# Fitting an antibody to a Shimia DUF4189 protein

How can an antibody grip a surface that mixes exposed aromatic rings, small helical side chains and charges? It must cover the nonpolar parts without stranding polar groups away from water. The target is a DUF4189 domain-containing protein from unclassified Shimia, possibly a single domain of it, and the binder is an antibody Fv. No experiment stands behind these structures or binding outcomes; all are predictions.

Target sequence: MRFIKPMLGLILLVQASASRAGDCGYEACWGAVAIGPNGAWGYSHSQQSESEARLSVRSACEDDCNVIETFYNACGVLAEASNGGWGFGTADTTARAAETALEYCDGYGSNCEVRVWVCSK

Starting design: VH: QVQLQESGPGLVKPSETLSLTCSISGVSISSNSWSWIRQSPGKGLEWIGYIRYGGYTEYNPSLKSRLTISVDTSKNQFSLKITSVTAADTAVYYCASLEDSLFFSFAYWGQGTPVTVSS VL: EIVLTQSPATLSVSPGGRASLSCRASQSSSYFLSWYQQKPGQAPRLVIYGASRRATDISPRFSGSRSGTDFNLTISRMQSGDFAVYFCQQLEDDTITFGQGTKLEIK

This is the structural model for those sequences.
Amino acid sequence: MRFIKPMLGLILLVQASASRAGDCGYEACWGAVAIGPNGAWGYSHSQQSESEARLSVRSACEDDCNVIETFYNACGVLAEASNGGWGFGTADTTARAAETALEYCDGYGSNCEVRVWVCSK
Amino acid sequence: QVQLQESGPGLVKPSETLSLTCSISGVSISSNSWSWIRQSPGKGLEWIGYIRYGGYTEYNPSLKSRLTISVDTSKNQFSLKITSVTAADTAVYYCASLEDSLFFSFAYWGQGTPVTVSS
Amino acid sequence: EIVLTQSPATLSVSPGGRASLSCRASQSSSYFLSWYQQKPGQAPRLVIYGASRRATDISPRFSGSRSGTDFNLTISRMQSGDFAVYFCQQLEDDTITFGQGTKLEIK
């Protein structure tokens, strides 16, 4: 169920009963996964924003990653083929995210394997 | 070439804290994910928890309130603490590598260390 | 909650015979199932990962398969070193579960 729209004109809209925080304590718990051409990989999780998750994962990769994908309140997976093709998946569980990532990766290369994953909830 | 070795006391008193260390050689601890697994006649193989590059942890929900897994990168070691132990924690404890590229399987295992919880 | 149910609990096979071991996942299936061999006094050894891929240095006599939530390990032309306990293992919902094991013994 998507977030319920706040009712107009109520101060209690600050409490937004339909909103849910991730386990990290924010309404949206941002994460990122990244891979690079020389076997580099990294992940970040529990960030307040997409930009913080992206910055954190670039730092984890020591700037050697050229594929970065972000997500929130979910699990994210990057898979990579032997030819450098890749796929990204996001889902409620690592297993489903990995299936999606491998499916996309199989469309672009062979011998696809999971390279990096993280959950941010 | 990758080798893992468990170490720690083989006997722990009830209600105290079980502490184990896994020493890793042949690869940097920072480059992989690592797990604790235990085995007992009554429960078979039971996953305890894992820790990933960057300190991300996940724990078995049935044990989570009593567990801490941590890393010492300077020593290339990771550790397990279980508080408030009982006889149910008696087992052989393994450390193992958790391999994303092998579809979340355990490729390298330590030889195991028996731990008995007894007065 | 994920449960891996292995069957049979014990399987007796003559040397040179064929063994088929089953692992069933209790809910939403994933092909991230692994099989391990364990001999007395030893740590488990990875045999199959990703439901059907052989680990390094595992004989092609070992094969794994998946049909929905049902997973099988087949060992052909059983050799003395194949008699052991076999465990399946899966990652689901960010947690890891092992089956209870199947003991494969000489008949």

HC and LC mark the antibody's heavy and light chains, each numbered sequentially; residues without a prefix are the target's. Initially, HC mainly faces the strands bearing W41, Y43 and W117, while LC faces the helix from T94 to L102. Each variant is built on the running best and compared with it.

## Variant 1

What do HC Y53->F, LC S28->D and LC F32->Y do together? Computed binding goes down sharply. Originally, HC Y53 rests against W41 and Y43, LC S28 grazes R96, and LC F32 covers A95, A98, E99 and L102. The variant cannot be placed reliably, and neither the hydroxyl changes nor the added charge can be blamed individually.

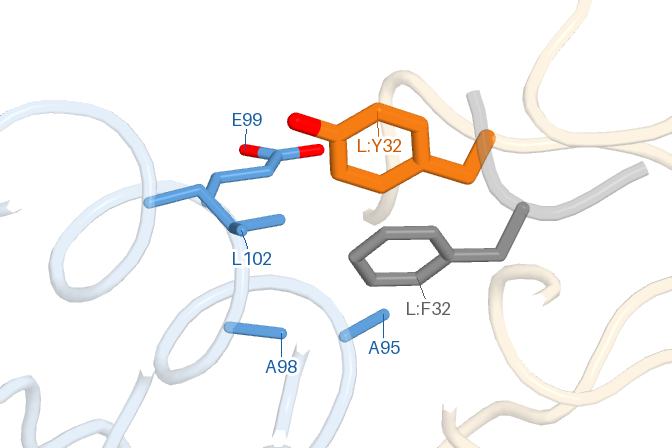
LC F32->Y beside A95, A98, E99 and L102, with the old side chain gray, the new one orange and the target blue. Here and below, any dashes link polar atoms that lie close in one sampled model; the description keeps to bonds found in a majority of the models.

## Variant 2

How does LC Y31->V, in CDR-L1, fare? Computed binding holds about level, so the starting design stays. Tyrosine lies against E99 and L102, whereas valine only brushes E99. The ring's extra reach appears dispensable.

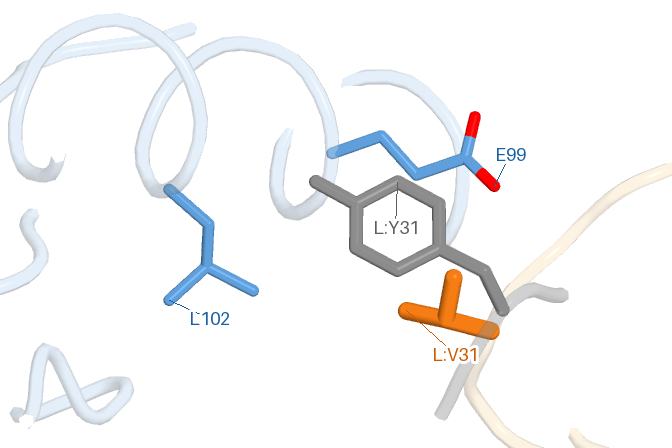
LC Y31->V with E99 and L102.

## Variant 3

What follows from HC D100->L in CDR-H3? It is expected to hurt. Aspartate touches W117 and hydrogen-bonds to it; with leucine, the pose is uncertain. Leucine cannot make that bond and is also bulkier, so either polarity or crowding could be responsible.

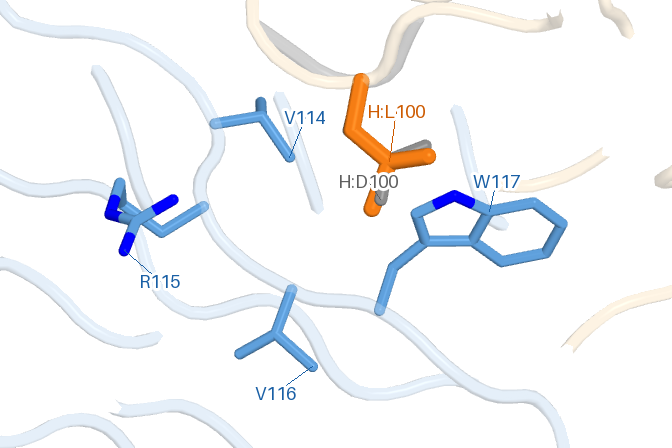
HC D100->L with V114, R115, V116 and W117.

## Variant 4

What happens with HC Y53->W, HC Y56->W and HC D100->W? The trio badly underperforms in silico. The original residues span W41, Y43, H45, W117 and V118, and no dependable arrangement replaces those contacts. Tryptophan offers more nonpolar surface but needs room, which may be lacking at any of these positions.

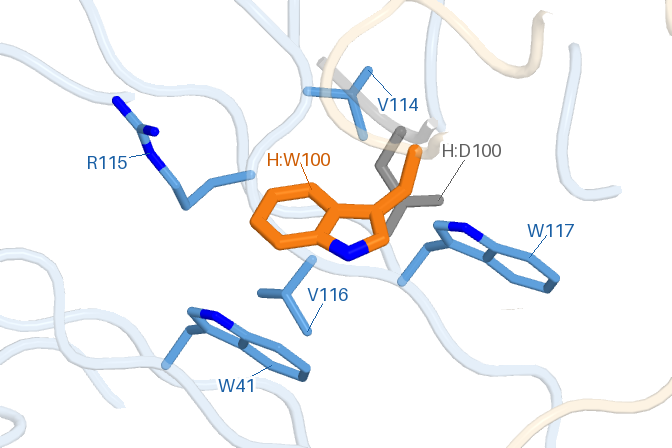
HC D100->W with W41, V114, R115, V116 and W117.

## Variant 5

Where do HC Y50->V, LC F32->L and LC L91->G lead? Computed binding goes down steeply. HC Y50 meets W117, LC F32 covers the helix, and LC L91 leans on T94. The variant has no trustworthy pose. Shrinking all three plausibly leaves gaps, though their separate costs are unknown.

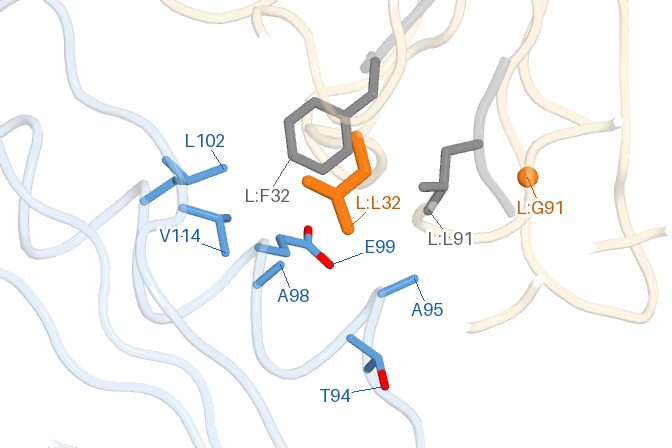
LC F32->L and LC L91->G with T94, A95, A98, E99, L102 and V114.

## Variant 6

What is the effect of LC S30->G? The variant performs about the same in silico and is not kept. Serine only skims A95 and E99, and glycine makes no lasting contact, suggesting that this CDR-L1 side chain contributes little.

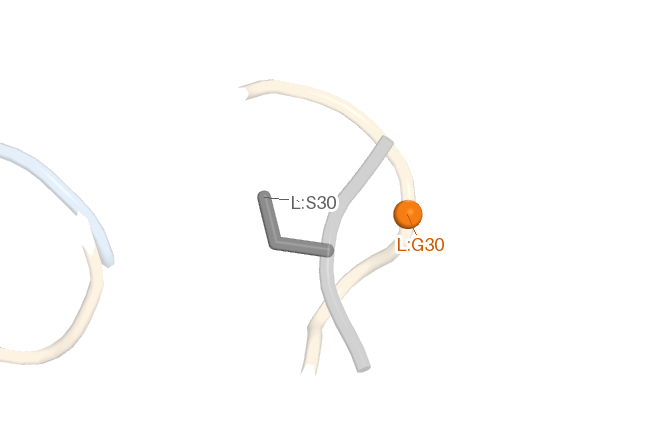
LC S30->G, with the old binder laid onto the new pose and no target residue close enough to draw.

## Variant 7

How does HC F104->Y, in CDR-H3, turn out? It is expected to hurt greatly. Phenylalanine nestles among T94, V114 and W117, where helix meets strand; the tyrosine variant finds no convincing placement. The site may offer neither space nor a hydrogen-bond partner for the added hydroxyl.

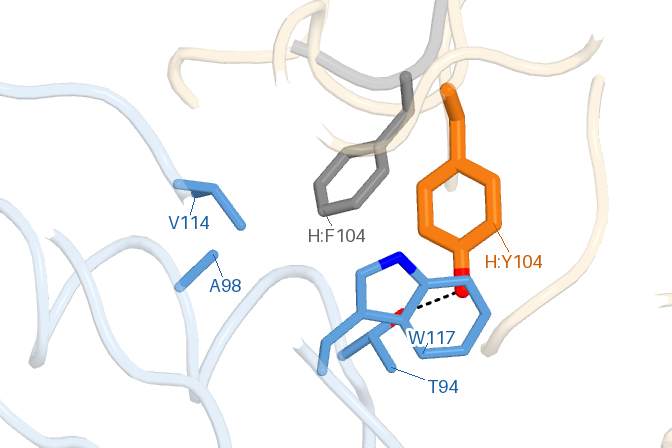
HC F104->Y with T94, A98, V114 and W117.

## Variant 8

What does LC L91->T do in CDR-L3? Computed binding goes down. Leucine presses against T94, while threonine leaves the pose in doubt. A shorter, more polar side chain probably covers the start of the helix less well.

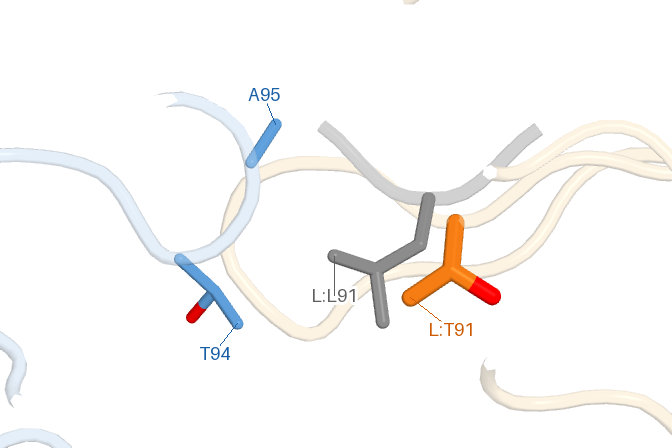
LC L91->T with T94 and A95.

## Variant 9

What comes of HC G54->A, HC Y56->R and LC S28->N? Together they underperform in silico by a wide margin, and their contacts cannot be reliably modelled. HC G54 and LC S28 only graze Y43 and R96, respectively, whereas HC Y56 spreads across Y43, H45, W117 and V118. Losing that ring is a suspect, but so is losing glycine's backbone freedom.

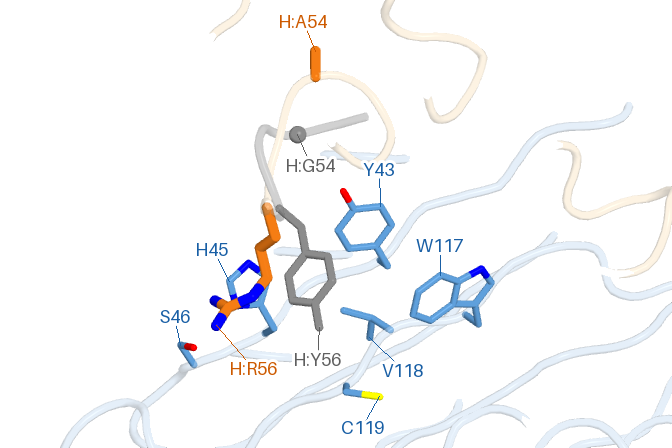
HC Y56->R and HC G54->A, laid onto the earlier pose, with Y43, H45, S46, W117, V118 and C119.

## Variant 10

How does HC S101->G compare? It is expected to hurt. Serine sits against E113, and without it the binder's position becomes unclear. Glycine removes that side-chain contact and may also loosen CDR-H3.

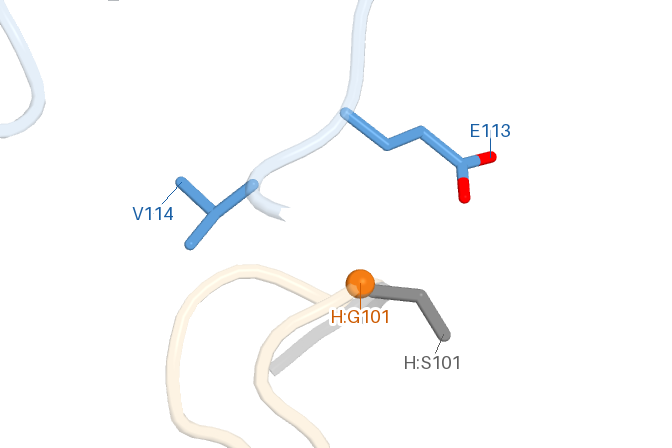
HC S101->G with E113 and V114.

## Variant 11

What results from LC F32->N? Computed binding goes down a long way. The ring's contacts with A95, A98, E99 and L102 give way to an unresolved pose. This lone mutation suggests that a small polar amide cannot replace a broad nonpolar face over the helix.

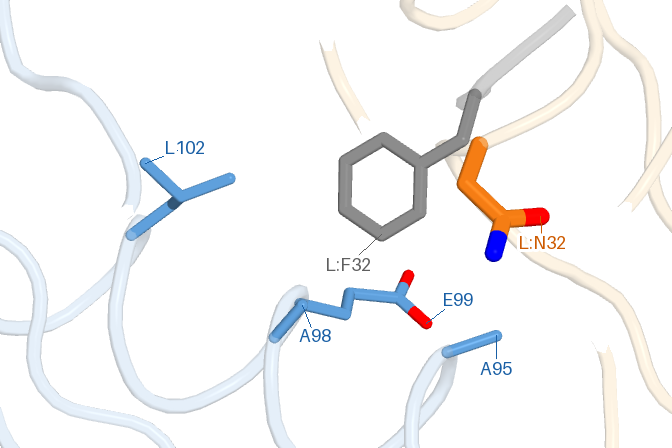
LC F32->N with A95, A98, E99 and L102.

## Variant 12

What do HC R52->M, HC Y53->P and HC E58->K bring to CDR-H2? The combination outperforms the starting design in silico, and all three mutations enter the running best. Methionine keeps arginine's contacts with Y43 and W117 but loses its hydrogen bond to the W117 backbone. Proline gives up tyrosine's packing against Y43, yet still touches W41 and retains the backbone hydrogen bond to Y43. Position 58 has no persistent contact before or after.

HC Y56 also gains a backbone hydrogen bond to Y43. Proline may steady the loop, and uncharged methionine may suit the aromatic surface, but no mutation can claim the credit alone.

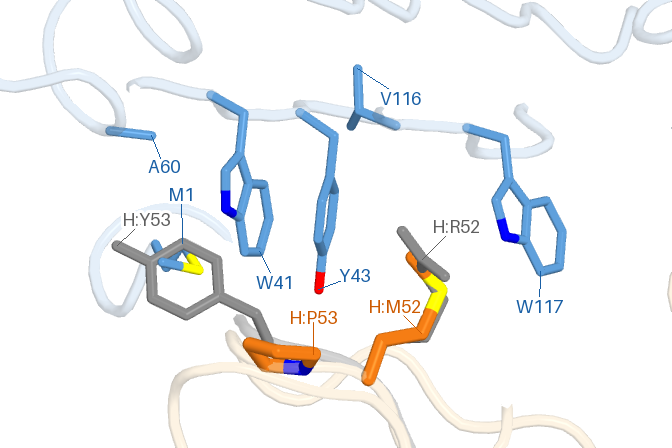
HC Y53->P and HC R52->M with nearby residues including W41, Y43, V116 and W117.

## Variant 13

How does the running best respond to HC F104->N? It underperforms in silico. Phenylalanine now contacts A98 as well as T94, V114 and W117; asparagine merely brushes A95, and the binder adopts a different pose. Taken with the tyrosine result, this suggests a close-fitting, nonpolar site.

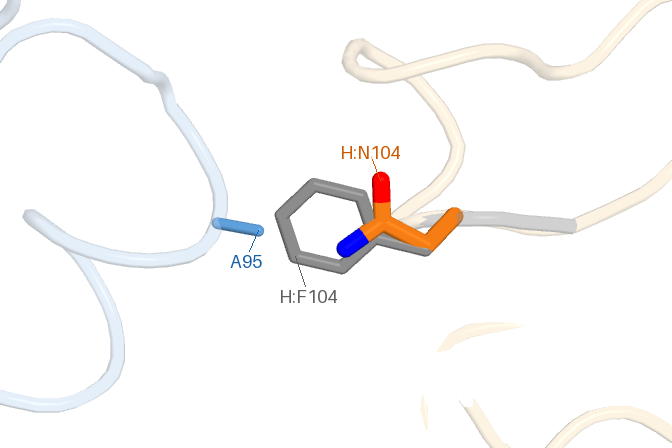
HC F104->N near A95, with the old binder laid onto the new pose.

## Variant 14

What does LC D93->L mean for CDR-L3? It is expected to hurt severely. In the running best, aspartate forms a salt bridge with K121, and its backbone hydrogen-bonds to T94. No credible pose emerges with leucine, which cannot pair with lysine's charge and may also disturb the loop.

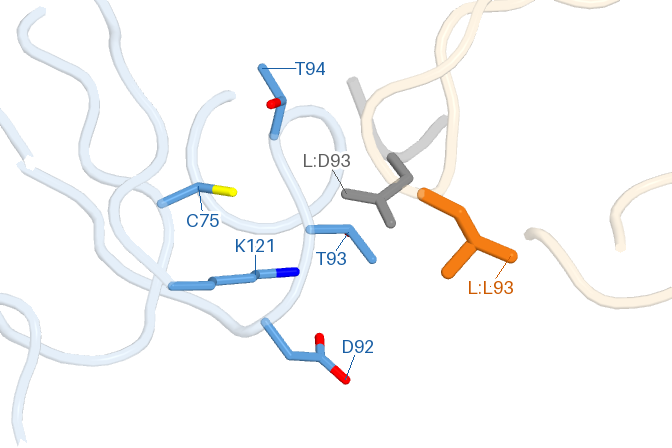
LC D93->L with C75, D92, T93, T94 and K121.

## Variant 15

What happens with HC F103->L? Computed binding goes up substantially, and leucine is carried forward. By this stage, phenylalanine only skims L102 and C112; leucine skims just L102, while HC Y56 gains contact with W117. These modest shifts do not explain so large a gain, though a smaller side chain might let CDR-H3 settle more easily.

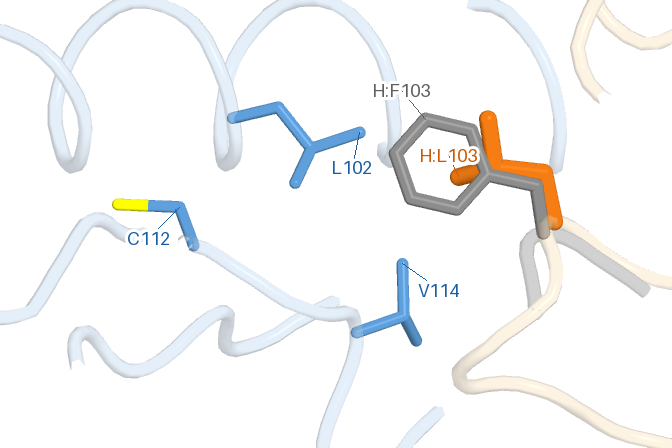
HC F103->L with L102, C112 and V114.

## Variant 16

What about HC D100->G? It is expected to help and joins the running best. Aspartate touches V114 and hydrogen-bonds to W117, whereas glycine hardly reaches either. Instead, HC S33 and HC L98 close in on W117, and HC Y50 hydrogen-bonds to it. In exchange, HC Y56 leaves W117, and LC E92 loses backbone hydrogen bonds with T94 and A95.

Since leucine hurts the prediction here, albeit in an earlier design, free space may matter more than aspartate's bond.

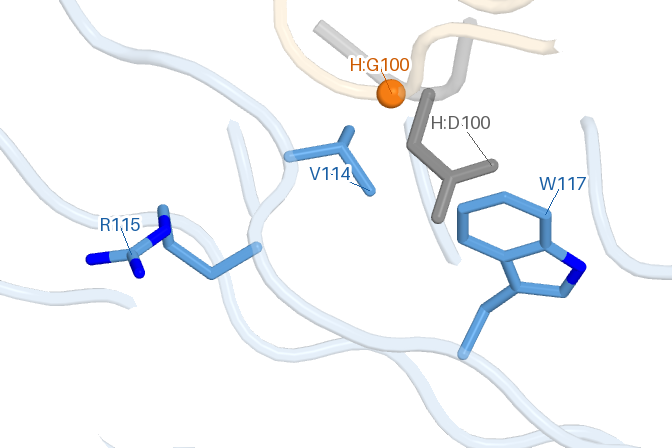
HC D100->G with V114, R115 and W117.

## Variant 17

How do HC Y56->D, HC L98->F and HC F104->E fare? Computed binding goes down heavily, so the running best stands. HC Y56 lies along Y43, H45, V118 and C119, with hydrogen bonds to Y43 and C119; HC L98 meets W117; HC F104 bridges helix and strand. The variant yields no secure pose. Replacing rings with charges is a likely cost, although crowding at position 98 could contribute.

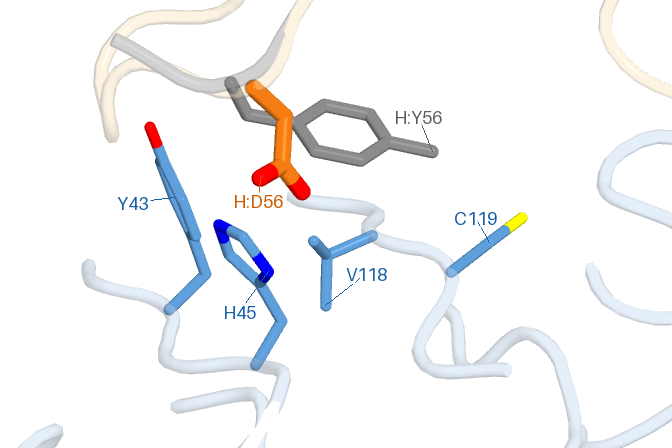
HC Y56->D, laid onto the earlier pose, with Y43, H45, V118 and C119.

## The overall best design

Variant 16 carries HC R52->M, HC Y53->P, HC E58->K, HC D100->G and HC F103->L, with LC unchanged. It far outperforms the starting design in silico, with a confidently predicted interface.

Final design: VH: QVQLQESGPGLVKPSETLSLTCSISGVSISSNSWSWIRQSPGKGLEWIGYIMPGGYTKYNPSLKSRLTISVDTSKNQFSLKITSVTAADTAVYYCASLEGSLLFSFAYWGQGTPVTVSS VL: EIVLTQSPATLSVSPGGRASLSCRASQSSSYFLSWYQQKPGQAPRLVIYGASRRATDISPRFSGSRSGTDFNLTISRMQSGDFAVYFCQQLEDDTITFGQGTKLEIK

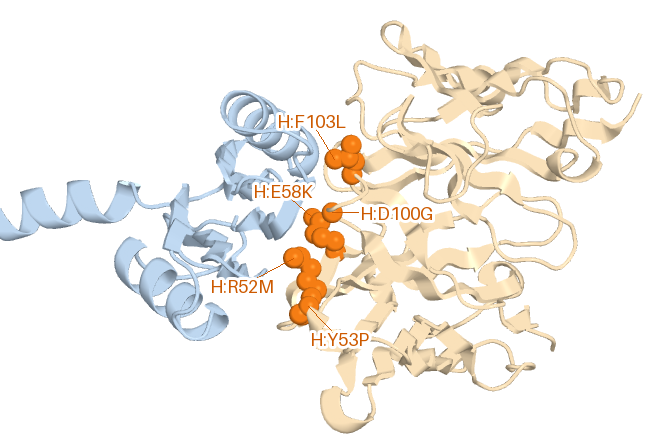
The final complex, with the target pale blue, the binder pale orange and side chains that differ from the start as orange spheres.

## What this target wants

The predictions favor nonpolar rings in two places: HC F104 between helix and strand, and LC F32 over the helix, with LC L91 alongside. W117 is surrounded by HC S33, Y50, M52 and L98, with HC Y50 supplying a hydrogen bond. In CDR-H3, glycine is favored at 100, serine at 101 and leucine at 103.

Along the strands, the best model uses backbone hydrogen bonds from HC P53, G55 and Y56 to Y43, plus the broad ring of HC Y56, though these positions are never tested singly. Acidic CDR-L3 residues match the target's positive charges: LC E92 pairs with R96, and LC D94 with K121. LC D93 is also worth keeping, although it is not among the final model's main contacts.

LC positions 30 and 31 appear tolerant of smaller residues. The predictions argue against polar replacements at HC 104, LC 32 or LC 91, added bulk at HC 100, and trading the charge at LC 93 for a nonpolar side chain.